# Reshaping a nanobody against a DUF3892 protein

The target is a DUF3892 domain-containing protein from unclassified Chloroflexota.

Target sequence: MKKNKFDGVLEAVRVDQNDQLLLAKIYEKRGVVWSDHFLVNREDFIQRIKNGNVFVVGTRQYKLGSSFETSDSVQLSLNNEQAYIRLDQENSPSDNLKNLPRF

Starting nanobody, numbered sequentially along the chain: QVQLQESGGGLVQPGGSLRLSCIASGRTSSIIRMGWFRQVPGKERTFVSGILSSEDSTYYVNSVKGRFTISRDRAKNTVYLQMNSLKPEDTAVYYCAAILFGAFEKYWGQGTQVTVSS

The two are predicted to dock like this:
């Protein structure tokens, strides 16, 4: 069985009026264990990805013997020195967070 | 699916320079990010610098900004790390890494030792 190979999990987001990310609720790998979820702001989240951490969308699954059930990988789009958070392949100057839960 | 080979490590005195190279082969068209990590014995690999495949946008950990420069030669599928003003704290094994589109993990090279010592 594959072990969780990603560095972080994006579980939910808080967005502004234009559906652009303000806060990310994430889990982060800490050695051989995973943190509980915590909130990071947009700038912090983007910097974590720039630092080479691989984030995927997911939810924690304690009952299934696996830590996370995952889907899309999180990508950055860079336009005019601005970074945008996308769950698709498009290089557009806006976030695309699909149906990721909002809080 | 992607193989990475680093070169250019060595022993230098503080204030010296080294240039690391990383040649990628295999499914290189799927690479969306490449970069450098480093590892001190007994610790986990930590990020140093990265380059986005699509626009050659570069980024660095704060401790190396202004001293290290990442660059790329698309024709040779090679990424470089120019390391200037080296400090003893830069001593580590340096690993090239690649992230392919849709992948949940990084691909790694075997590493090259950099030692900064008087």
């Amino acid at each position: 069985m594959k072990k969780n190979k990603f560095d972080g999990v994006l579980e939910a987001v808080r967005v502004d009026q234009n559906d652009q990310l303000l806060l990310a609720k994430i889990y982060e790998k800490r050695g051989v264990v995973w943190s509980d979820h915590f909130l990071v702001n947009r700038e912090d989240f983007i910097q974590r990805i720039k630092n080479g951490n691989v984030f995927v969308v997911g939810t924690r699954q304690y009952k299934l013997g696996s830590s996370f059930e995952t889907s899309d990988s999180v990508q950055l789009s860079l336009n005019n020195e601005q970074a945008y958070i996308r769950l698709d392949q498009e290089n557009s100057p806006s976030d695309n967070l699909k149906n990721l839960p909002r809080f | 699916q992607v193989q990475l080979q680093e070169s250019g490590g060595g022993l230098v005195q503080p204030g010296g320079s080294l240039r690391l190279s990383c040649i990628a082969s295999g499914r290189t068209s799927s690479i969306i990010r490449m970069g450098w990590f480093r590892q001190v014995p007994g610790k986990e690999r930590t990020f140093v610098s990265g380059i986005l495949s699509s626009e050659d946008s570069t980024y660095y950990v704060n401790s190396v900004k202004g001293r290290f420069t990442i660059s790329r030669d698309r024709a040779k599928n090679t990424v470089y790390l120019q390391m200037n003003s080296l400090k003893p704290e830069d001593t580590a094994v340096y690993y090239c890494a690649a992230i392919l589109f849709g992948a949940f993990e990084k691909y790694w090279g075997q590493g090259t030792q950099v030692t900064v010592s008087s």

All structures and binding outcomes here are model predictions, and experiments might show otherwise.

## The aromatic contacts of CDR3 and CDR2

Round 1. The starting nanobody is the first template, the design on which replacements are made. What does Phe101Ile in CDR3 do?

Prediction: It gives a poorer predicted binder. Phe101 rests against the target's Gln89, whereas the isoleucine variant has no reliable pose. Branching close to the backbone may fit badly here.

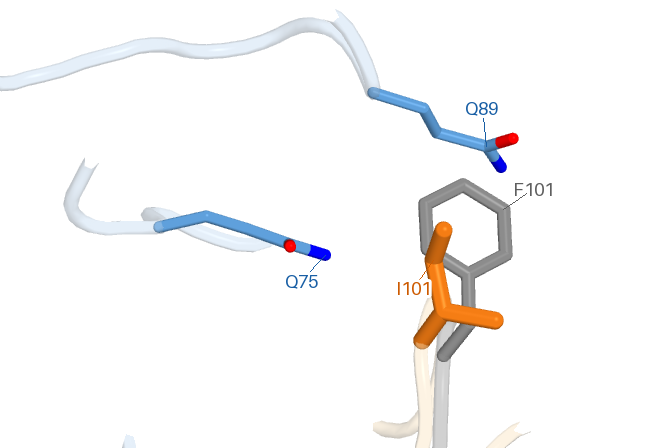
Phe101Ile near target Gln75 and Gln89, with the old side chain gray, the new one orange and target residues blue. The close-ups each come from a single predicted structure, whose polar contacts are dashed; the description keeps to bonds found in a majority of the models.

Round 2. How does Tyr59Val in CDR2 fare?

Prediction: It underperforms in silico. Tyr59 lies against the target's Lys50, and the variant cannot be placed confidently. In this template, valine may be too short to sustain that contact.

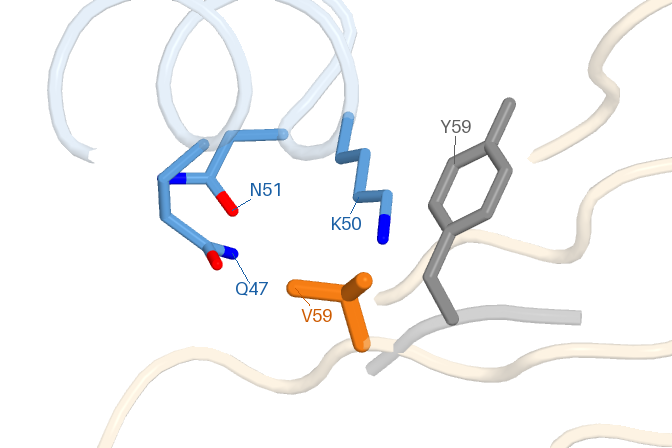
Tyr59Val with target Gln47, Lys50 and Asn51.

Round 3. What follows from Phe104Ala in CDR3?

Prediction: Modelled binding is poorer, and the pose is uncertain. The ring contacts target Phe6, Val56 and Ser73, a largely nonpolar patch that a methyl group probably cannot cover.

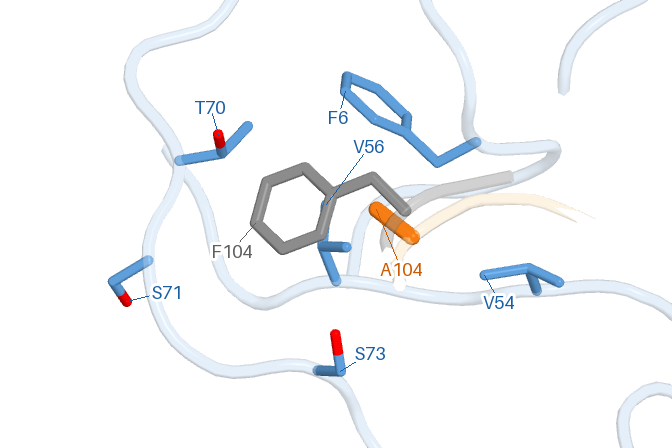
Phe104Ala with target Phe6, Val54, Val56 and Ser73.

## Along CDR3, and across to CDR2

Round 4. What happens with Gly102Leu in CDR3?

Prediction: The variant is a poorer predicted binder, with no dependable placement. Gly102 only grazes target Ser73, but a sparse contact need not mean there is room for a side chain.

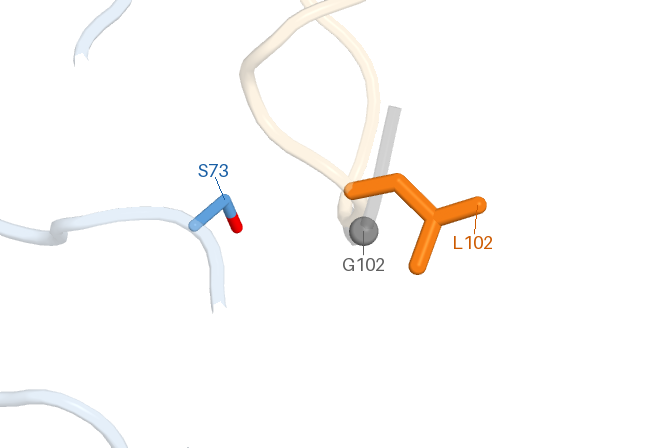
Gly102Leu laid onto the template's pose, beside target Ser73.

Round 5. How about Ile99Val + Lys106Asp, both in CDR3?

Prediction: The pair underperforms in silico and leaves the pose unresolved. Ile99 sits against target Val54, while Lys106 forms a salt bridge with target Asp7 and a hydrogen bond to the Gly52 backbone. Aspartate could repel Asp7 and valine could loosen the packing, but their effects are not separated.

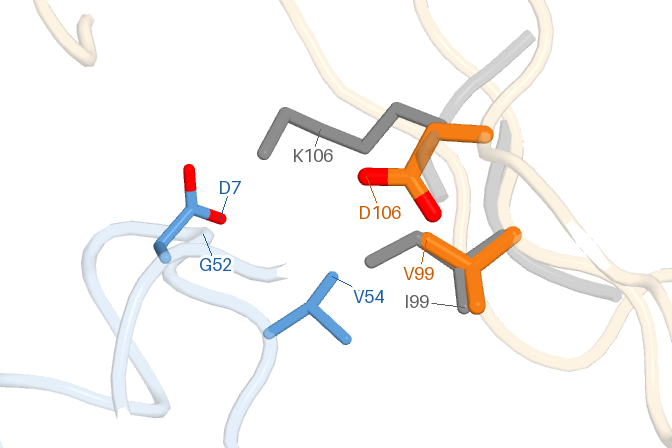
Ile99Val + Lys106Asp laid onto the template's pose, with target Asp7, Gly52 and Val54.

Round 6. What does Gly102Tyr do?

Prediction: It makes a poorer predicted binder. Glycine's faint contact with target Ser73 gives way to an uncertain pose, as with leucine. The loop may need glycine's small size or backbone freedom.

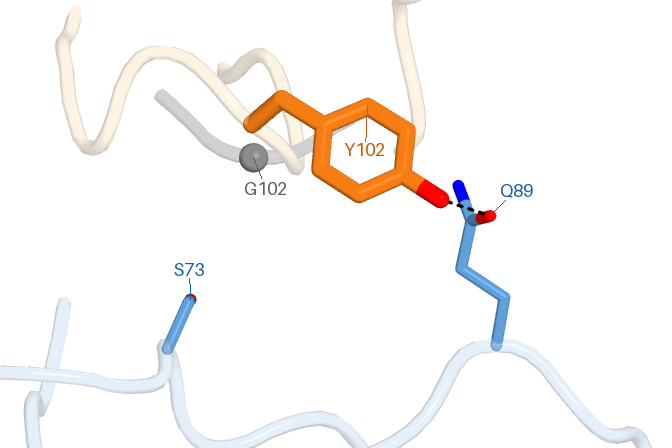
Gly102Tyr with target Ser73 and Gln89.

Round 7. What comes of Leu52Ile + Phe101Leu, in CDR2 and CDR3?

Prediction: This design outperforms the start in silico and becomes the template. Position 52 still meets target Leu78, position 101 still meets target Gln89, and the binder's Ala103 backbone gains a hydrogen bond to target Ser73. The altered nonpolar shapes may let CDR3 settle differently, though neither replacement can be credited alone.

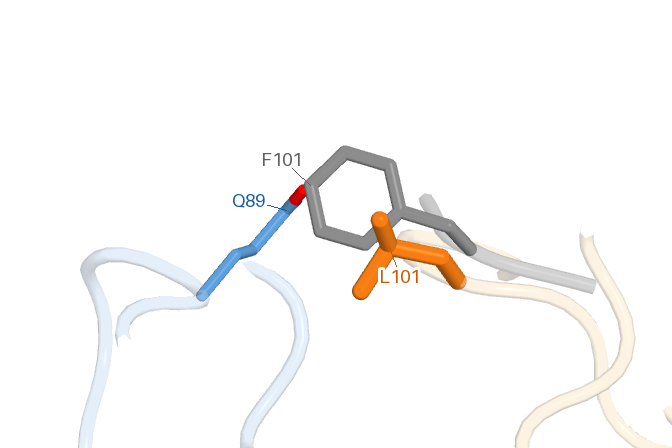
Phe101Leu beside target Gln89.

## Contacts across the three loops

Round 8. How does the template respond to Ile32Tyr + Gly102Val, in CDR1 and CDR3?

Prediction: It becomes a far poorer predicted binder, lacking a trustworthy pose. Ile32 brushes target Gln75, and Gly102 skims target Ser73, Gln75 and Gln89. Crowding at 102 would fit the earlier rounds, although the tyrosine may contribute.

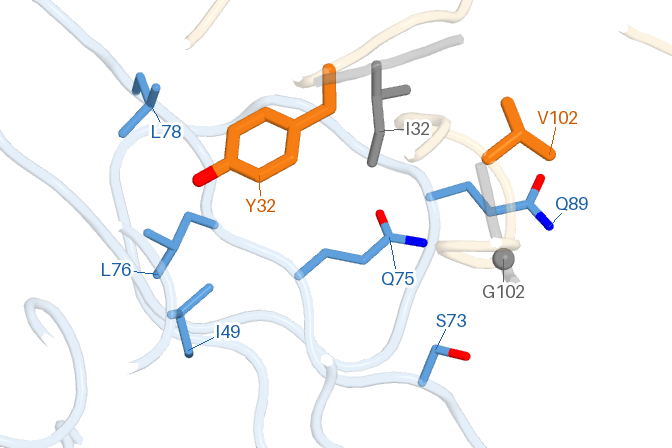
Ile32Tyr + Gly102Val with target Ile49, Ser73, Gln75 and Gln89.

Round 9. What about Arg33Tyr + Phe104Pro, in the same loops?

Prediction: The pair underperforms heavily in silico, and its placement is unclear. Arg33 touches target Ile49 and hydrogen-bonds to its backbone. Phe104, besides packing its ring, shares a backbone hydrogen bond with target Phe6. Proline has neither an aromatic ring nor a backbone NH, so it could disrupt both interactions.

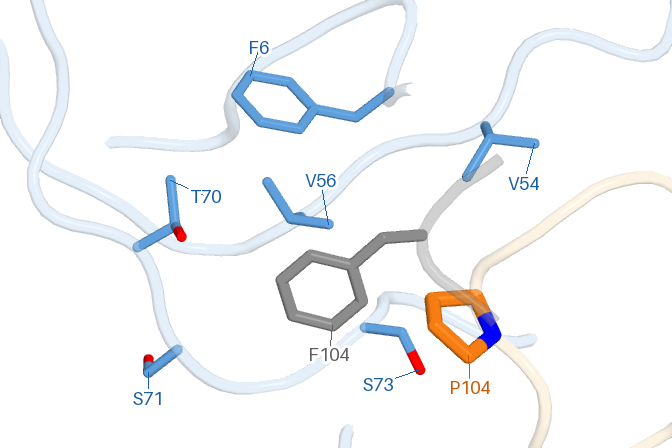
Phe104Pro with target Phe6, Val56 and Ser73.

Round 10. Where does Tyr59Met + Ala103Tyr, in CDR2 and CDR3, lead?

Prediction: The result is a much poorer predicted binder with no settled pose. Tyr59's contact with target Lys50 and Ala103's backbone bond to target Ser73 are both at stake. Bulk at 103 might displace CDR3, but the cause is not isolated.

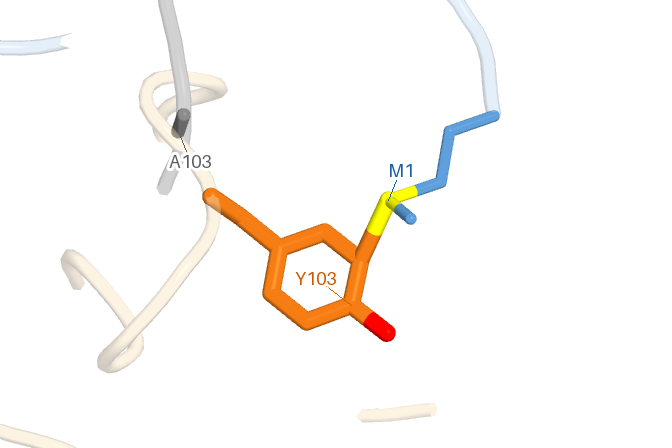
Ala103Tyr beside target Met1.

Round 11. What is the effect of Glu55Asn + Ile99Val, also in CDR2 and CDR3?

Prediction: Computed binding is far poorer, and no reliable complex emerges. Glu55 leans on target Leu78 and Ile99 on target Val54. Both side chains get shorter, so either contact could suffer.

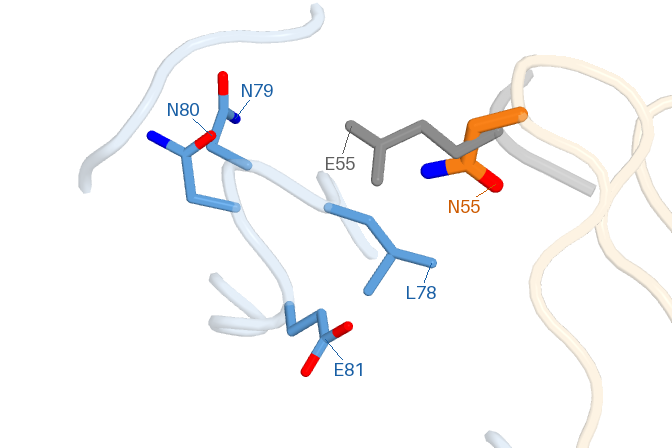
Glu55Asn laid onto the template's pose, with target Leu78, Asn79, Asn80 and Glu81.

Round 12. How does Glu55Gly + Phe104Pro compare with the template?

Prediction: It underperforms by a wide margin in silico, with its position in doubt. The side chains that meet target Leu78 and the Phe6 patch are both gone, and either loss could matter.

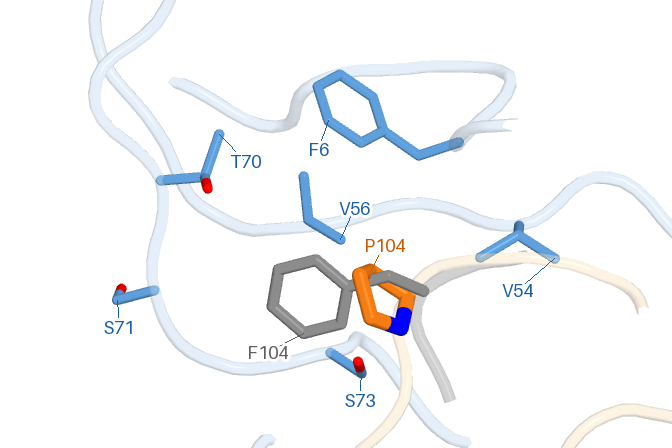
Phe104Pro among target Phe6, Val54, Val56 and Ser73.

Round 13. What does Tyr59Thr do alone?

Prediction: It yields a far poorer predicted binder that cannot be positioned reliably. A short, polar side chain probably cannot replace the ring along target Lys50 in this template.

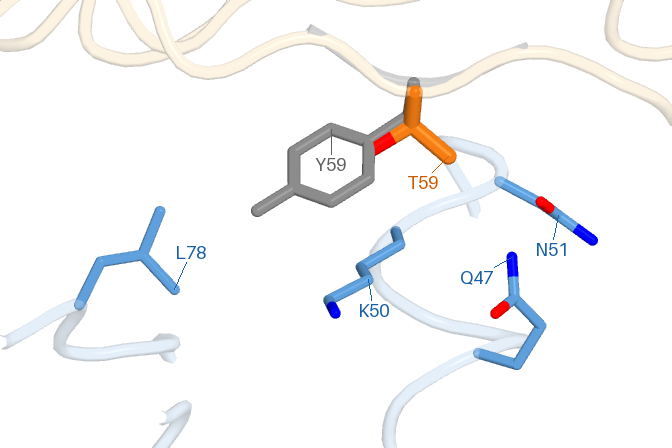
Tyr59Thr laid onto the template's pose, with target Gln47, Lys50, Asn51 and Leu78.

## CDR1

Round 14. What happens with Arg33Tyr by itself?

Prediction: It far outperforms the template in silico and takes its place. Arginine engages target Ile49, whereas tyrosine lies against target Lys50 and Gly52 and hydrogen-bonds to both backbones. The binder's Glu55 gains a bond to the target's Asn80 backbone, while Ala103 loses its bond to target Ser73. A rigid ring tipped with a hydroxyl seems to suit the exposed backbone around Gly52. This also points to proline as the likely problem in round 9.

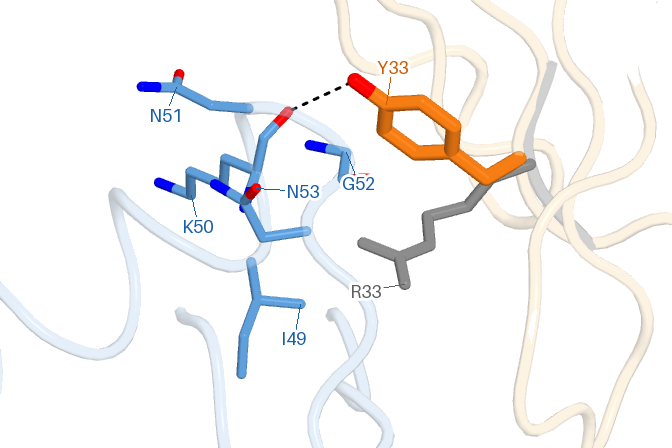
Arg33Tyr with target Ile49, Lys50, Asn51 and Gly52.

Round 15. How does the neighboring Ile32Leu fare?

Prediction: It is a poorer predicted binder. Leucine makes fuller contact with target Gln75 than isoleucine does, so the contacts do not explain the decline.

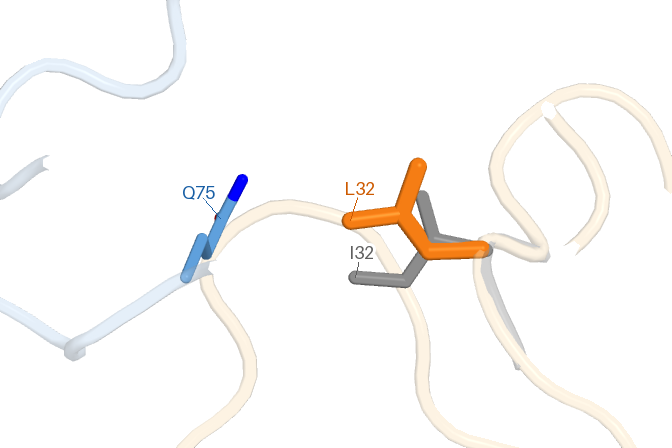
Ile32Leu beside target Gln75.

## CDR2 and the flank of CDR3

Round 16. What does Tyr59Val do in the present template?

Prediction: It gives a better predicted binder and is carried forward. Valine keeps the contact with target Lys50, which the binder's Ile52 now touches too. The same replacement underperforms in round 2, so the intervening changes at 33, 52 and 101 appear to alter what fits. Perhaps, with Tyr33 holding Lys50, a compact valine lets Ile52 close in.

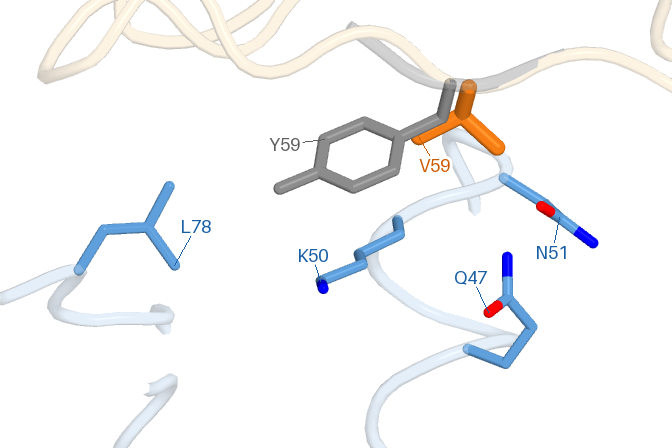
Tyr59Val with target Gln47, Lys50, Asn51 and Leu78.

Round 17. What follows from Glu55Gln in CDR2?

Prediction: It roughly matches the template in silico and is not adopted. Glutamate rests on target Leu78 and Asn79 and hydrogen-bonds to the backbones of Asn80 and Glu81. Glutamine touches Leu78 and bonds to its backbone instead, suggesting that the negative charge is dispensable.

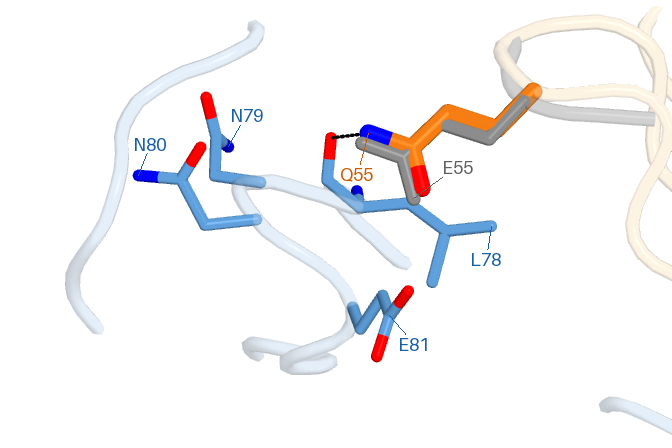
Glu55Gln with target Leu78, Asn79, Asn80 and Glu81.

Round 18. What is the effect of Leu100Asn in CDR3?

Prediction: The variant underperforms sharply in silico and has no convincing pose. Leu100 scarcely reaches target Gln75, so direct contact explains little. Its nonpolar side chain may instead support the loop's shape.

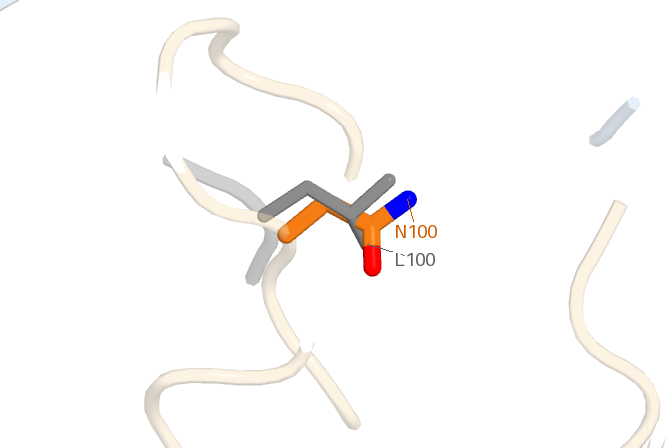
Leu100Asn, with no target residue close enough to be drawn.

## The whole interface

The best design comes from round 16 and carries Arg33Tyr + Leu52Ile + Tyr59Val + Phe101Leu. It is a far better predicted binder than the start, with a confidently modelled interface.

Final sequence: QVQLQESGGGLVQPGGSLRLSCIASGRTSSIIYMGWFRQVPGKERTFVSGIISSEDSTVYVNSVKGRFTISRDRAKNTVYLQMNSLKPEDTAVYYCAAILLGAFEKYWGQGTQVTVSS

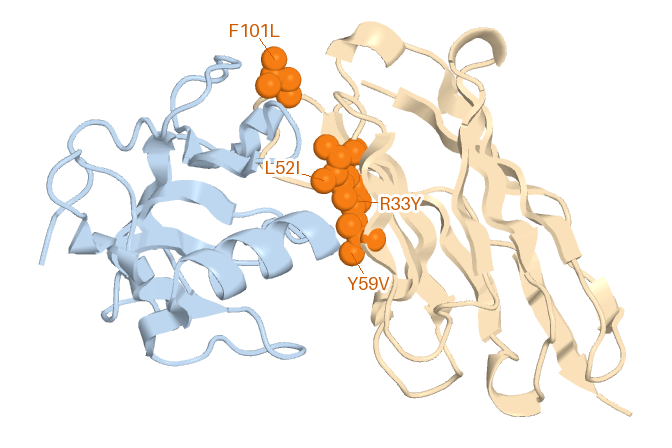
The final complex, with the target pale blue, the binder pale orange and side chains that differ from the start as orange spheres.

The predictions favor tyrosine at binder position 33, bonded to the target's backbone at Lys50 and Gly52. Alongside it, they favor the compact nonpolar Ile52 and Val59 against Lys50, with valine helping only once the other replacements are present. Position 55 accepts glutamate or glutamine, both able to reach the backbone around target Leu78.

In CDR3, the predictions favor keeping Phe104 by target Phe6 and Val56. Less directly, they support Leu101 against target Gln89, Ile99 against Val54 and a positive Lys106 facing Asp7. The binder's Glu105 pairs with target Lys5, and framework Phe37, Glu44 and Phe47 add contacts, though none of these is tested.

The predictions disfavor larger residues at Gly102, alanine or probably proline at 104, isoleucine at 101, asparagine at 100, leucine at 32 and, in the template tested, threonine at 59.